Client: What surface does this nanobody cover on its target, a DUF3168 domain-containing protein?

The target sequence: MWYSALDYLKKQLETALEVKTFIGIKRPPNTKDYPFIALTPVEFYETEDKKIMKVSMPFGIVSKSNDPAEGTHELLNFLSKIEKILDNNQRFEHFQIEEEKFSIHDLNIREPYYSMEFIFLISAPKLPPALEE

The starting nanobody: QVQLVESGGGLVQAGGSLRLSCAASGRTDSDDEMGWFRQAPGKEREFVAVVYLSDGDTIYAHSVKGRFTISRDNAKNTVYLQMNSLKPEDTAVYYCAVIEWIDFFTPKEYWGQGTQVTVSS

Computed backbone of the complex, before any changes:
Amino acid sequence: MWYSALDYLKKQLETALEVKTFIGIKRPPNTKDYPFIALTPVEFYETEDKKIMKVSMPFGIVSKSNDPAEGTHELLNFLSKIEKILDNNQRFEHFQIEEEKFSIHDLNIREPYYSMEFIFLISAPKLPPALEE
Amino acid sequence: QVQLVESGGGLVQAGGSLRLSCAASGRTDSDDEMGWFRQAPGKEREFVAVVYLSDGDTIYAHSVKGRFTISRDNAKNTVYLQMNSLKPEDTAVYYCAVIEWIDFFTPKEYWGQGTQVTVSS
């Protein structure tokens, strides 16, 4: 079930990073819940042998510096930590995070908020075609 | 439909104090935060402080922490900025703002007209 894949990753991210992770939200949470990670399915499709869920993962921090270089550095450090957790959880249950993942790293600065989006693919095995004819 | 009116700016000696006010009228889709920003001549507008309306949580830029205090009066829908130990570097037009996020990356911003603060040495 696709939801259990998101729930598993949410728990890994929250445990490792001590940040709030939200499934299915479409806007940033209240400032008190920063730093945050969101996991939002945006597309489902199939290849010949796999079922694919495309996941949008916006994430954001508050930077108290008025230096954009410092705020950007803080955000990229957060990204590096997230990437490490995803790398350590590339396979779980019957799911896999694809190594050829599609990533969009749009830096969005509206001080004090710094945010970015990471997009990746989760795959599951495709069942054999039905045997009835 | 949010209108923001700042007041309380002026000329003050270094080391002095000022208190800015921002009165909000109208409705917001997010009434949980109001903030202060400032813009010195020839510089980009920069973050000063935000107060989170539901629990009074605050965030300060490092450059003003310990000197400035943001607060609010929920009954009057008004936010204040108490500025102490003012420095010439604090000279700027101070803007009150409300930020409402339409999605993760699209802010809708409501700004006041600004109030001038000038700190002389």
């Amino acid at each position: 079930m696709w939801y259990s894949a998101l729930d598993y990753l949410k728990k890994q991210l929250e445990t490792a990073l001590e940040v709030k992770t939200f499934i299915g939200i479409k806007r940033p949470p209240n400032t008190k819940d920063y730093p945050f990670i969101a996991l939002t399915p945006v597309e489902f499709y199939e290849t010949e042998d796999k079922k694919i869920m495309k996941v949008s993962m916006p994430f954001g921090i508050v930077s108290k510096s008025n230096d954009p270089a410092e705020g950007t550095h803080e955000l990229l450090n957060f990204l590096s930590k997230i990437e490490k957790i995803l790398d350590n959880n590339q396979r779980f249950e019957h799911f896999q995070i694809e190594e050829e993942k599609f990533s969009i790293h749009d830096l969005n600065i509206r001080e004090p908020y710094y945010s970015m989006e990471f997009i990746f693919l989760i795959s599951a095995p495709k069942l054999p075609p039905a045997l009835e004819e | 439909q949010v209108q923001l009116v700042e007041s309380g700016g002026g000329l003050v000696q270094a080391g002095g104090s000022l208190r800015l006010s921002c009165a909000a009228s109208g409705r917001t889709d997010s009434d949980d935060e109001m903030g202060w920003f400032r813009q010195a001549p020839g510089k980009e507008r920069e973050f000063v402080a935000v107060v989170y309306l539901s629990d009074g949580d605050t965030i300060y830029a490092h450059s003003v922490k310990g000197r400035f205090t943001i607060s609010r009066d929920n009954a009057k829908n008004t936010v204040y900025l108490q500025m102490n130990s003012l420095k010439p570097e604090d000279t700027a037009v101070y803007y009150c703002a409300v930020i409402e996020w339409i999605d993760f990356f699209t802010p809708k911003e409501y700004w006041g007209q600004g109030t001038q603060v000038t700190v002389s040495s």

Consultant: It covers a set of strands, neighbouring loops and a short helical stretch, where hydrophobic patches lie among lysines and arginines. Binder CDR3 lies across target Ile25 to Pro28 and the strands, CDR1 and CDR2 meet target Asn30 to Lys32, and the framework reaches target Lys64 and Asn66. Numbering is sequential along each chain, not by an antibody scheme. All structures are models, and binding effects are predicted by scoring them, not measured.

Client: What does F104Y/F105Y do in CDR3?

Consultant: The modelled interface deteriorates sharply. Binder Phe104 normally nestles against target Ile25 to Pro28, Phe36, Ala38 and Pro58, while Phe105 covers target Asn108 and Ser115 to Glu117. The variant cannot be placed reliably. Burying two hydroxyls may be costly, but this pair cannot separate their effects.

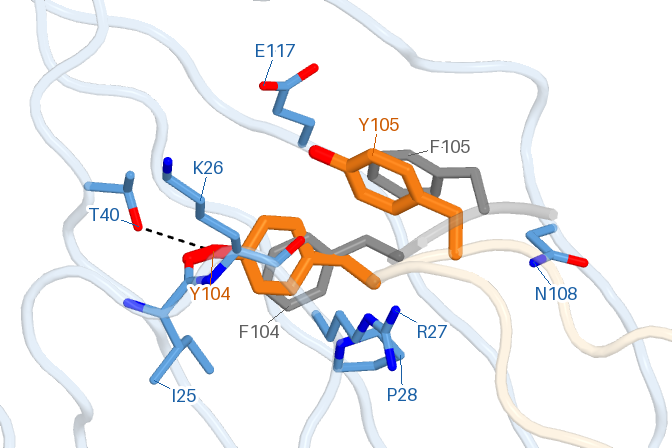
F104Y/F105Y is shown with old side chains in gray, new ones in orange, and target residues including Ile25, Pro28, Asn108 and Glu117 in blue. Here and below, any dashes link polar atoms that lie close in one sampled model; a bond that most other predictions lack is treated as absent in the text.

Client: And I59L/D103F, in CDR2 and CDR3?

Consultant: It scores below the start, which remains the running best. The nanobody sits differently, with Leu59 against target Thr31 and Tyr113, whereas Ile59 meets target Val62 and Lys64. Binder Asp103 only grazes target Lys26 to Pro28, and Phe103 finds no lasting partner, so its hydrophobic ring seems wasted. Either mutation could be responsible.

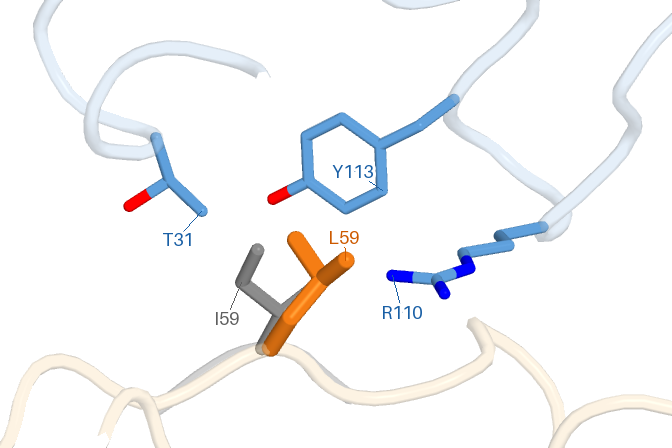
I59L appears with target Thr31, Arg110 and Tyr113, the old binder overlaid on the new pose.

Client: How about Y52N/I102P, in the same loops?

Consultant: The modelled interface improves, making this the running best. Binder Tyr52 hydrogen-bonds to target Asn30 and leans on Lys32, while the smaller Asn52 just brushes target Asn30 and Thr31. Binder position 102 stays marginal either way. Elsewhere, binder Asp31 gains a salt bridge to target Arg27, Glu33 settles against target Tyr113, and Phe47 against target Lys64. Less bulk or a proline-stiffened loop may help the nanobody seat itself, but neither mutation is isolated.

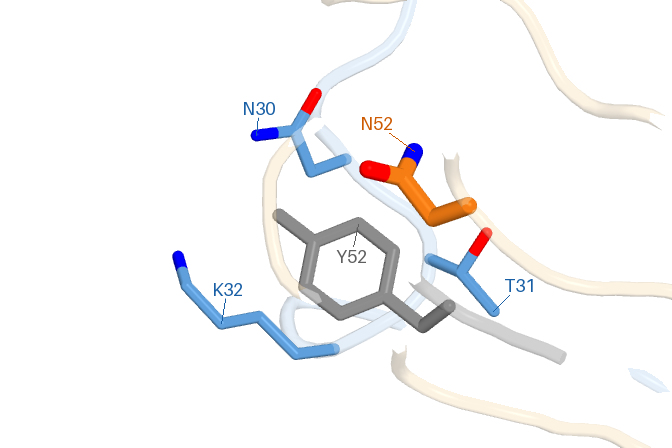
Y52N is shown beside target Asn30, Thr31 and Lys32.

Client: What happens with F104Y alone on that background?

Consultant: It scores far below the running best. Tyr104 keeps most of the phenylalanine's neighbours and hydrogen-bonds to the backbone of target Ile25, but loses target Ala38. Binder Phe47 also loses contacts with target Lys64 and Glu111. This largely nonpolar pocket seems to accommodate a hydroxyl poorly, even one with a partner.

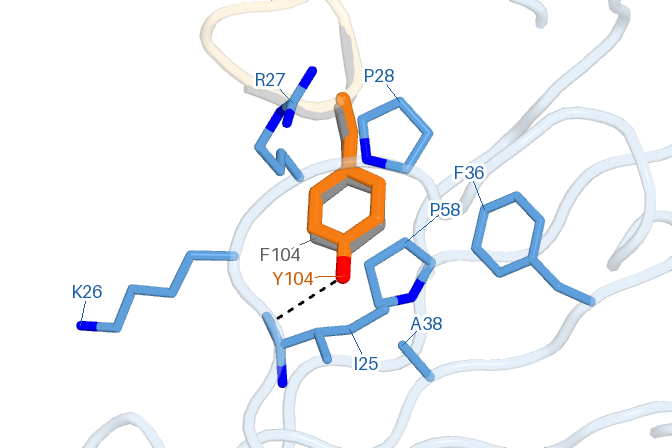
F104Y is shown among target Ile25 to Pro28, Phe36, Ala38 and Pro58.

Client: And F104V?

Consultant: That is predicted to diminish binding greatly. Val104 still touches target Pro28 and Phe36, and its backbone hydrogen-bonds to target Lys26 and Asn108, but it no longer reaches target Ile25, Ala38 or Pro58. Hydrophobicity alone appears insufficient when the side chain cannot fill the pocket.

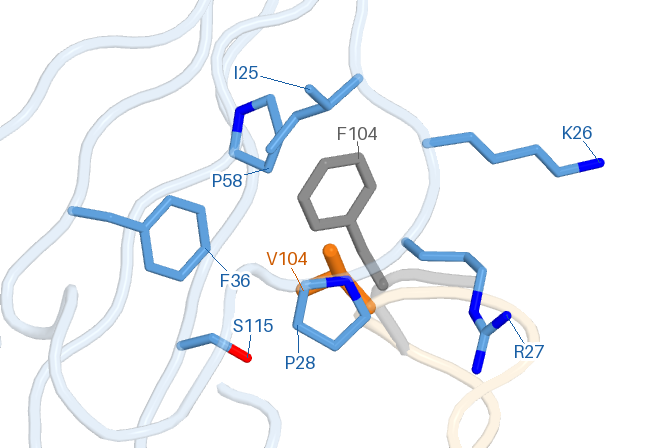
F104V appears with target Ile25 to Pro28, Phe36, Pro58 and Ser115.

Client: What about D57W in CDR2?

Consultant: The score is essentially level, so Asp57 stays. The aspartate touches target Lys32 and hydrogen-bonds to its backbone; tryptophan gives up that bond and rests against target Thr31 and Lys32. The added surface may offset the lost bond.

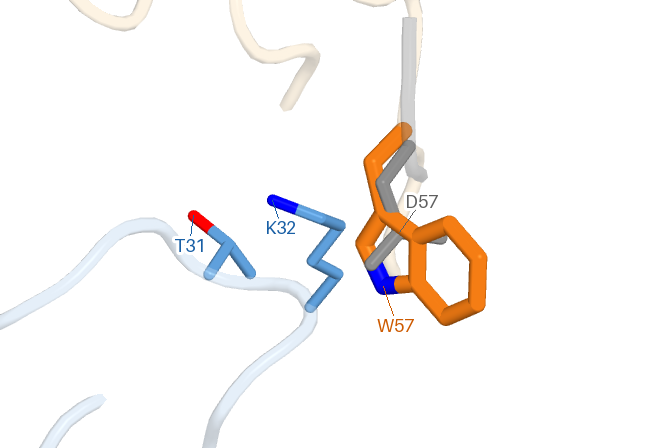
D57W is shown next to target Thr31 and Lys32.

Client: How does V50H fare, also in CDR2?

Consultant: It is inferior by the score. Val50 sits against target Pro112, while His50 merely skims target Tyr113, and the salt bridge from binder Asp31 to target Arg27 disappears. A larger, polar ring probably fits less well against the proline's nonpolar face.

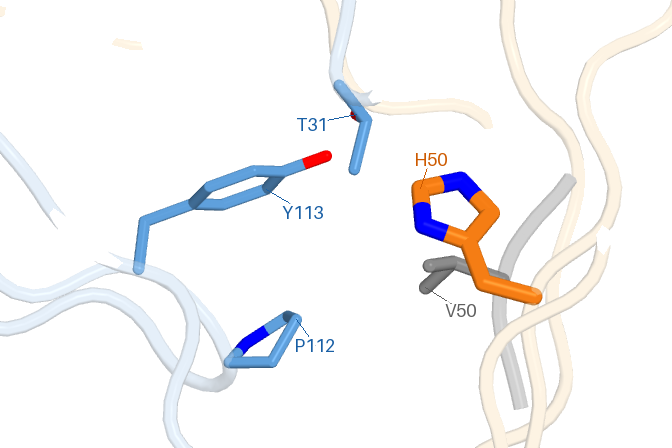
V50H appears with target Thr31, Pro112 and Tyr113.

Client: And D103S in CDR3?

Consultant: The modelled interface deteriorates. Both side chains only graze target Lys26 to Pro28. Binder Ile99 gains contact with target Arg110, while Phe47 loses contacts with target Lys64 and Glu111. The local contacts do not explain the result, though removing a negative charge near a basic loop might matter.

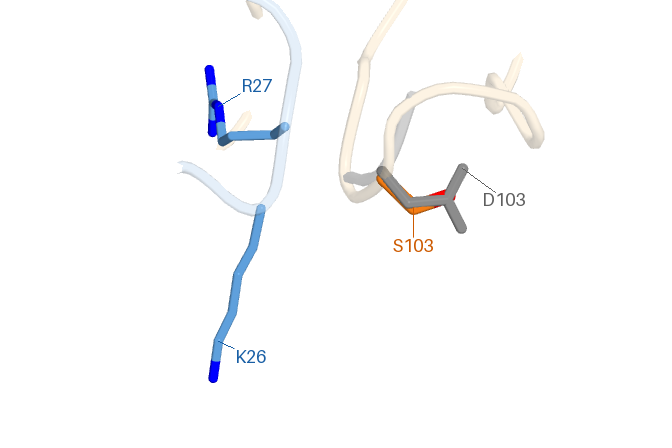
D103S is shown near target Lys26 and Arg27.

Client: What comes of I59D/P102I?

Consultant: It scores far below the running best. There, binder Ile59 is tucked among target Thr31, Val62, Lys64, Pro112 and Tyr113. Asp59 instead touches target Asn30 and hydrogen-bonds to Thr31, and the restored Ile102 makes no consistent contact. The nanobody shifts, and its Glu33 loses hydrogen bonds to target Thr31 and Tyr113. A charge in a hydrophobic niche is a plausible cause, but losing the proline may contribute.

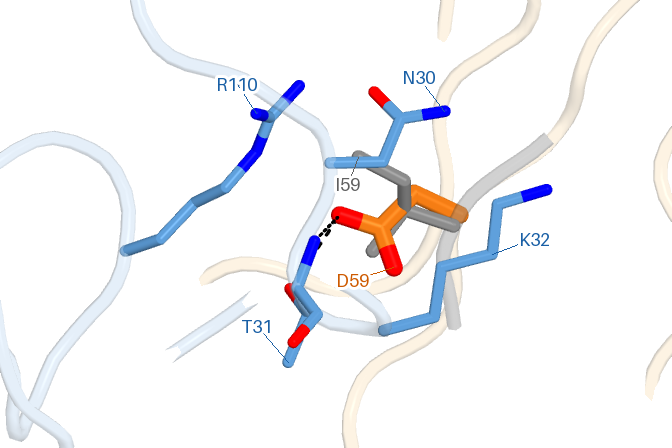
I59D appears with target Asn30 to Lys32 and Arg110, the old binder overlaid on the new pose.

Client: What does F105W do?

Consultant: Predicted binding is about unchanged, and Phe105 is kept. Tryptophan covers much the same target patch of Pro58, Asn108 and Ser115 to Glu117, without the contact to His105. This strand surface seems to accept either aromatic ring.

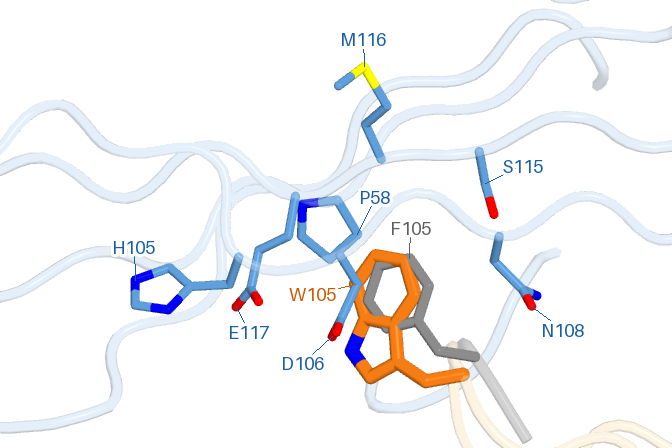
F105W is shown with target residues including Pro58, His105, Asn108 and Ser115 to Glu117.

Client: And N52V, back in CDR2?

Consultant: This variant is inferior to the running best by the score. Asn52 lightly touches target Asn30 and Thr31, and Val52 is just as loosely placed by target Thr31 and Lys32. Binder Asp31 loses its salt bridge, and Phe47 some of its contacts. A small polar residue may suit this polar edge, although the direct contacts say little.

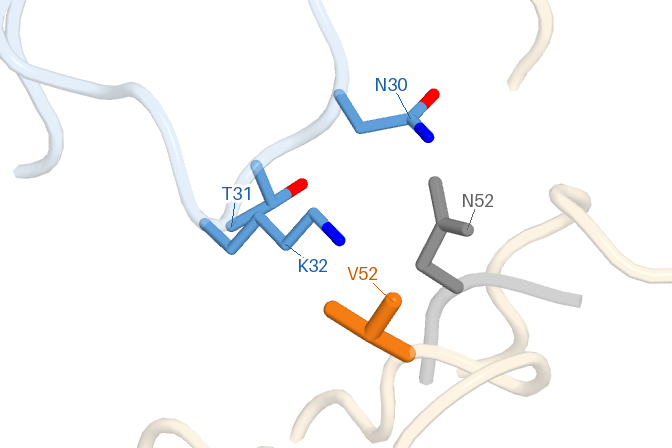
N52V appears beside target Asn30, Thr31 and Lys32.

Client: How about D57E?

Consultant: It is predicted to boost binding and becomes the running best. Glu57 gives up the aspartate's hydrogen bond to the backbone of target Lys32 and lies against both Thr31 and Lys32. Binder Asn52 now hydrogen-bonds to target Thr31, and Asp55 meets target Asn30. Tryptophan touches the same target residues without benefit, so extra reach with the charge retained may be what helps CDR2 settle.

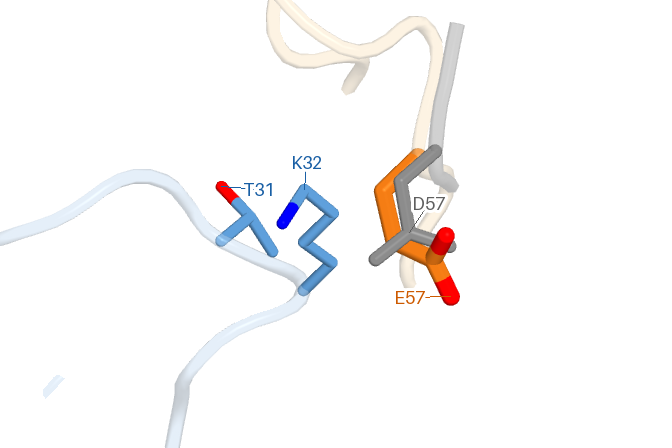
D57E is shown beside target Thr31 and Lys32.

Client: From there, what about E33D/I59D, in CDR1 and CDR2?

Consultant: The modelled interface deteriorates severely. Binder Glu33 hydrogen-bonds to target Thr31 and Tyr113, whereas the shorter Asp33 pairs with target Arg27. Asp59 again leaves the isoleucine's niche for target Asn30 and Thr31. The nanobody moves, and its framework loses contacts with target Asn66 and Glu111. Both variants containing Asp59 fare badly, but neither isolates it.

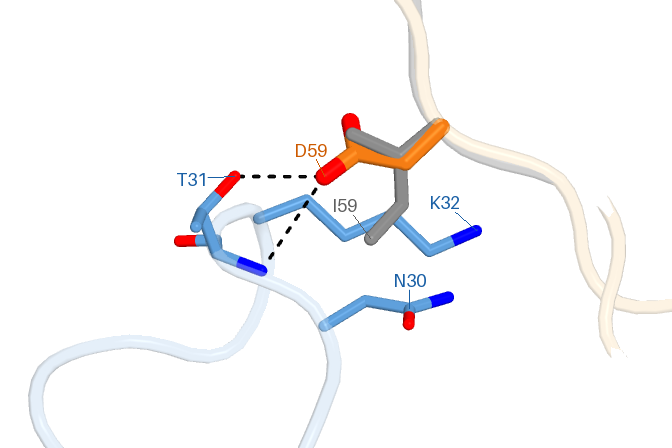
I59D is shown with target Asn30 to Lys32, the old binder superimposed on the new pose.

Client: What is the effect of W101L in CDR3?

Consultant: By the score, it is far inferior. Trp101 lies against target Pro28 and Arg110, with a backbone hydrogen bond to target Arg27. The leucine variant has no dependable placement, so its contacts are unknown. A broad, flat ring probably spans the proline and arginine in a way leucine cannot.

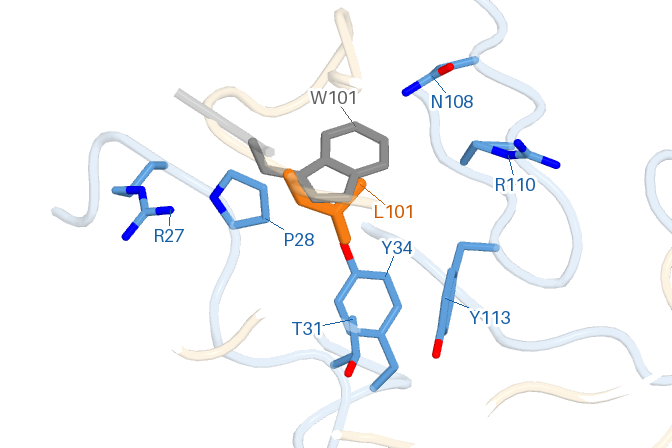
W101L appears among target residues including Arg27, Pro28, Arg110 and Tyr113.

Client: And E109I, further along CDR3?

Consultant: It is predicted to diminish binding substantially. Binder Glu109 both touches target Arg110 and forms a salt bridge with it. Isoleucine keeps the touch but cannot pair with the charge, which suggests that the salt bridge is what counts. A new one from binder Asp32 to target Arg27 does not make up the difference.

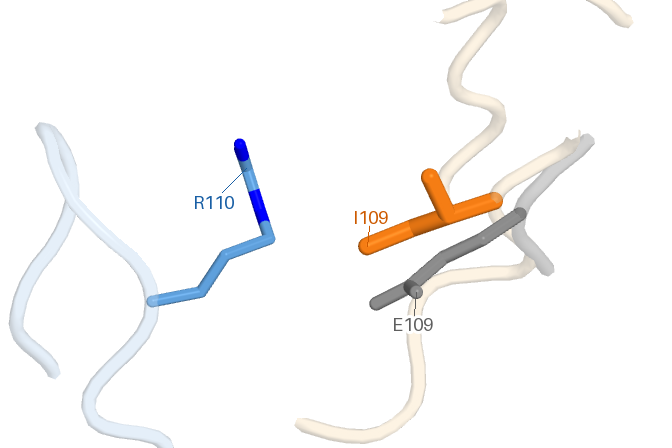
E109I is shown next to target Arg110.

Client: What happens with I59W?

Consultant: It scores far below the running best. Isoleucine fits among target Thr31, Val62, Lys64, Pro112 and Tyr113, but with tryptophan no trustworthy arrangement emerges. The niche is probably too tight for so large a ring.

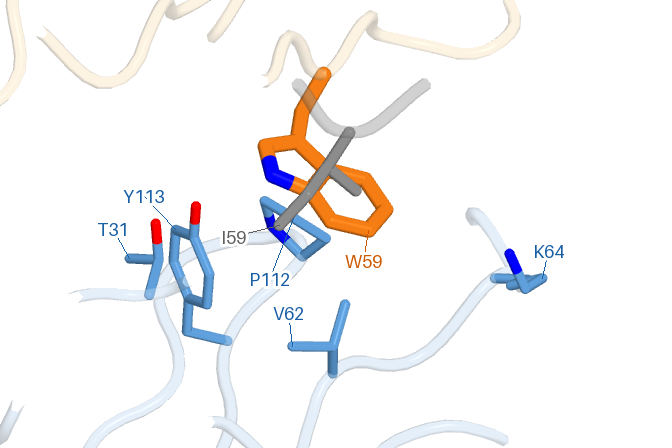
I59W appears with target Thr31, Val62, Lys64, Pro112 and Tyr113.

Client: And S54G/F105D, in CDR2 and CDR3?

Consultant: Here the modelled interface deteriorates greatly. Ser54 only brushes target Asn30, and Gly54 has no stable contact. Asp105 leaves the strands that phenylalanine covers and hovers by target Arg27 and Pro28. The nanobody shifts, and its Asn52 loses its bond to target Thr31. Swapping a ring for an acid near target Glu117 is the likelier cause, though glycine's flexibility cannot be excluded.

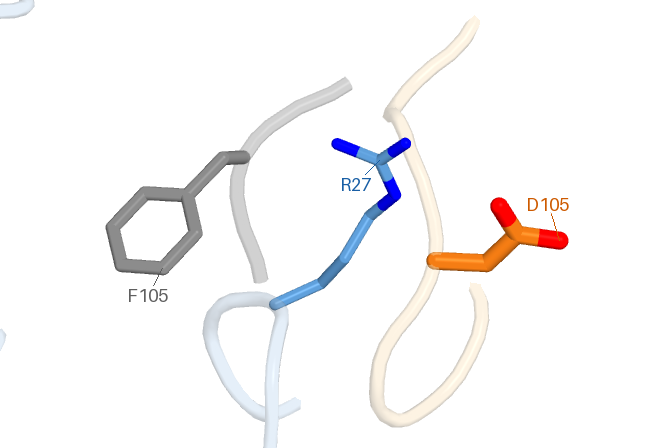
F105D is shown near target Arg27, the old binder overlaid on the new pose.

Client: Which design comes out best overall?

Consultant: The one carrying Y52N/D57E/I102P. It scores far above the start, and its predicted interface is moderately confident.

Its sequence: QVQLVESGGGLVQAGGSLRLSCAASGRTDSDDEMGWFRQAPGKEREFVAVVNLSDGETIYAHSVKGRFTISRDNAKNTVYLQMNSLKPEDTAVYYCAVIEWPDFFTPKEYWGQGTQVTVSS

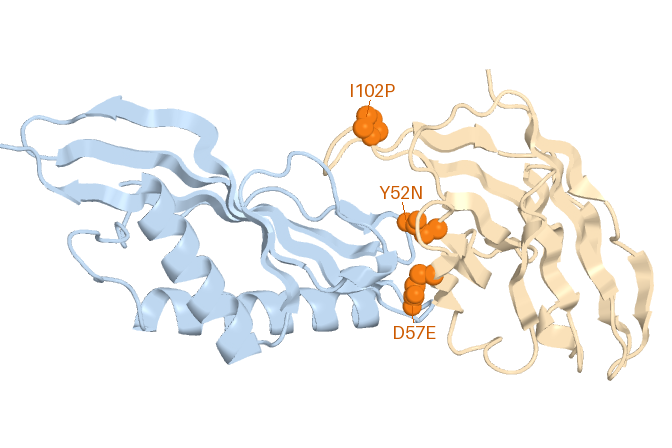
The whole complex shows the target in pale blue and the binder in pale orange, with the Y52N/D57E/I102P side chains as orange spheres.

Client: So what does this target want from a binder?

Consultant: The predictions favor an aromatic CDR3: Trp101 against target Pro28 and Arg110, Phe104 in the pocket by target Phe36, Ala38 and Pro58, and phenylalanine or tryptophan at 105 over the strands. They favor an acid at binder 109 to pair with target Arg110, and compact hydrophobic residues, Val50 and Ile59, by target Pro112.

Along the polar edge at target Asn30 to Lys32, the preferred binder residues are Asn52 and Glu57. The best model also keeps binder Glu33 bonded to target Thr31 and Tyr113, and Pro102 in CDR3, though neither position is changed alone.

On the binder, the predictions argue against a hydroxyl or a small side chain at 104, leucine at 101, added bulk at 50 or 59, valine at 52, and removing the charge at 103 or 109. Aspartate at 59 or 105 also looks unfavorable, on the weaker evidence of paired mutations.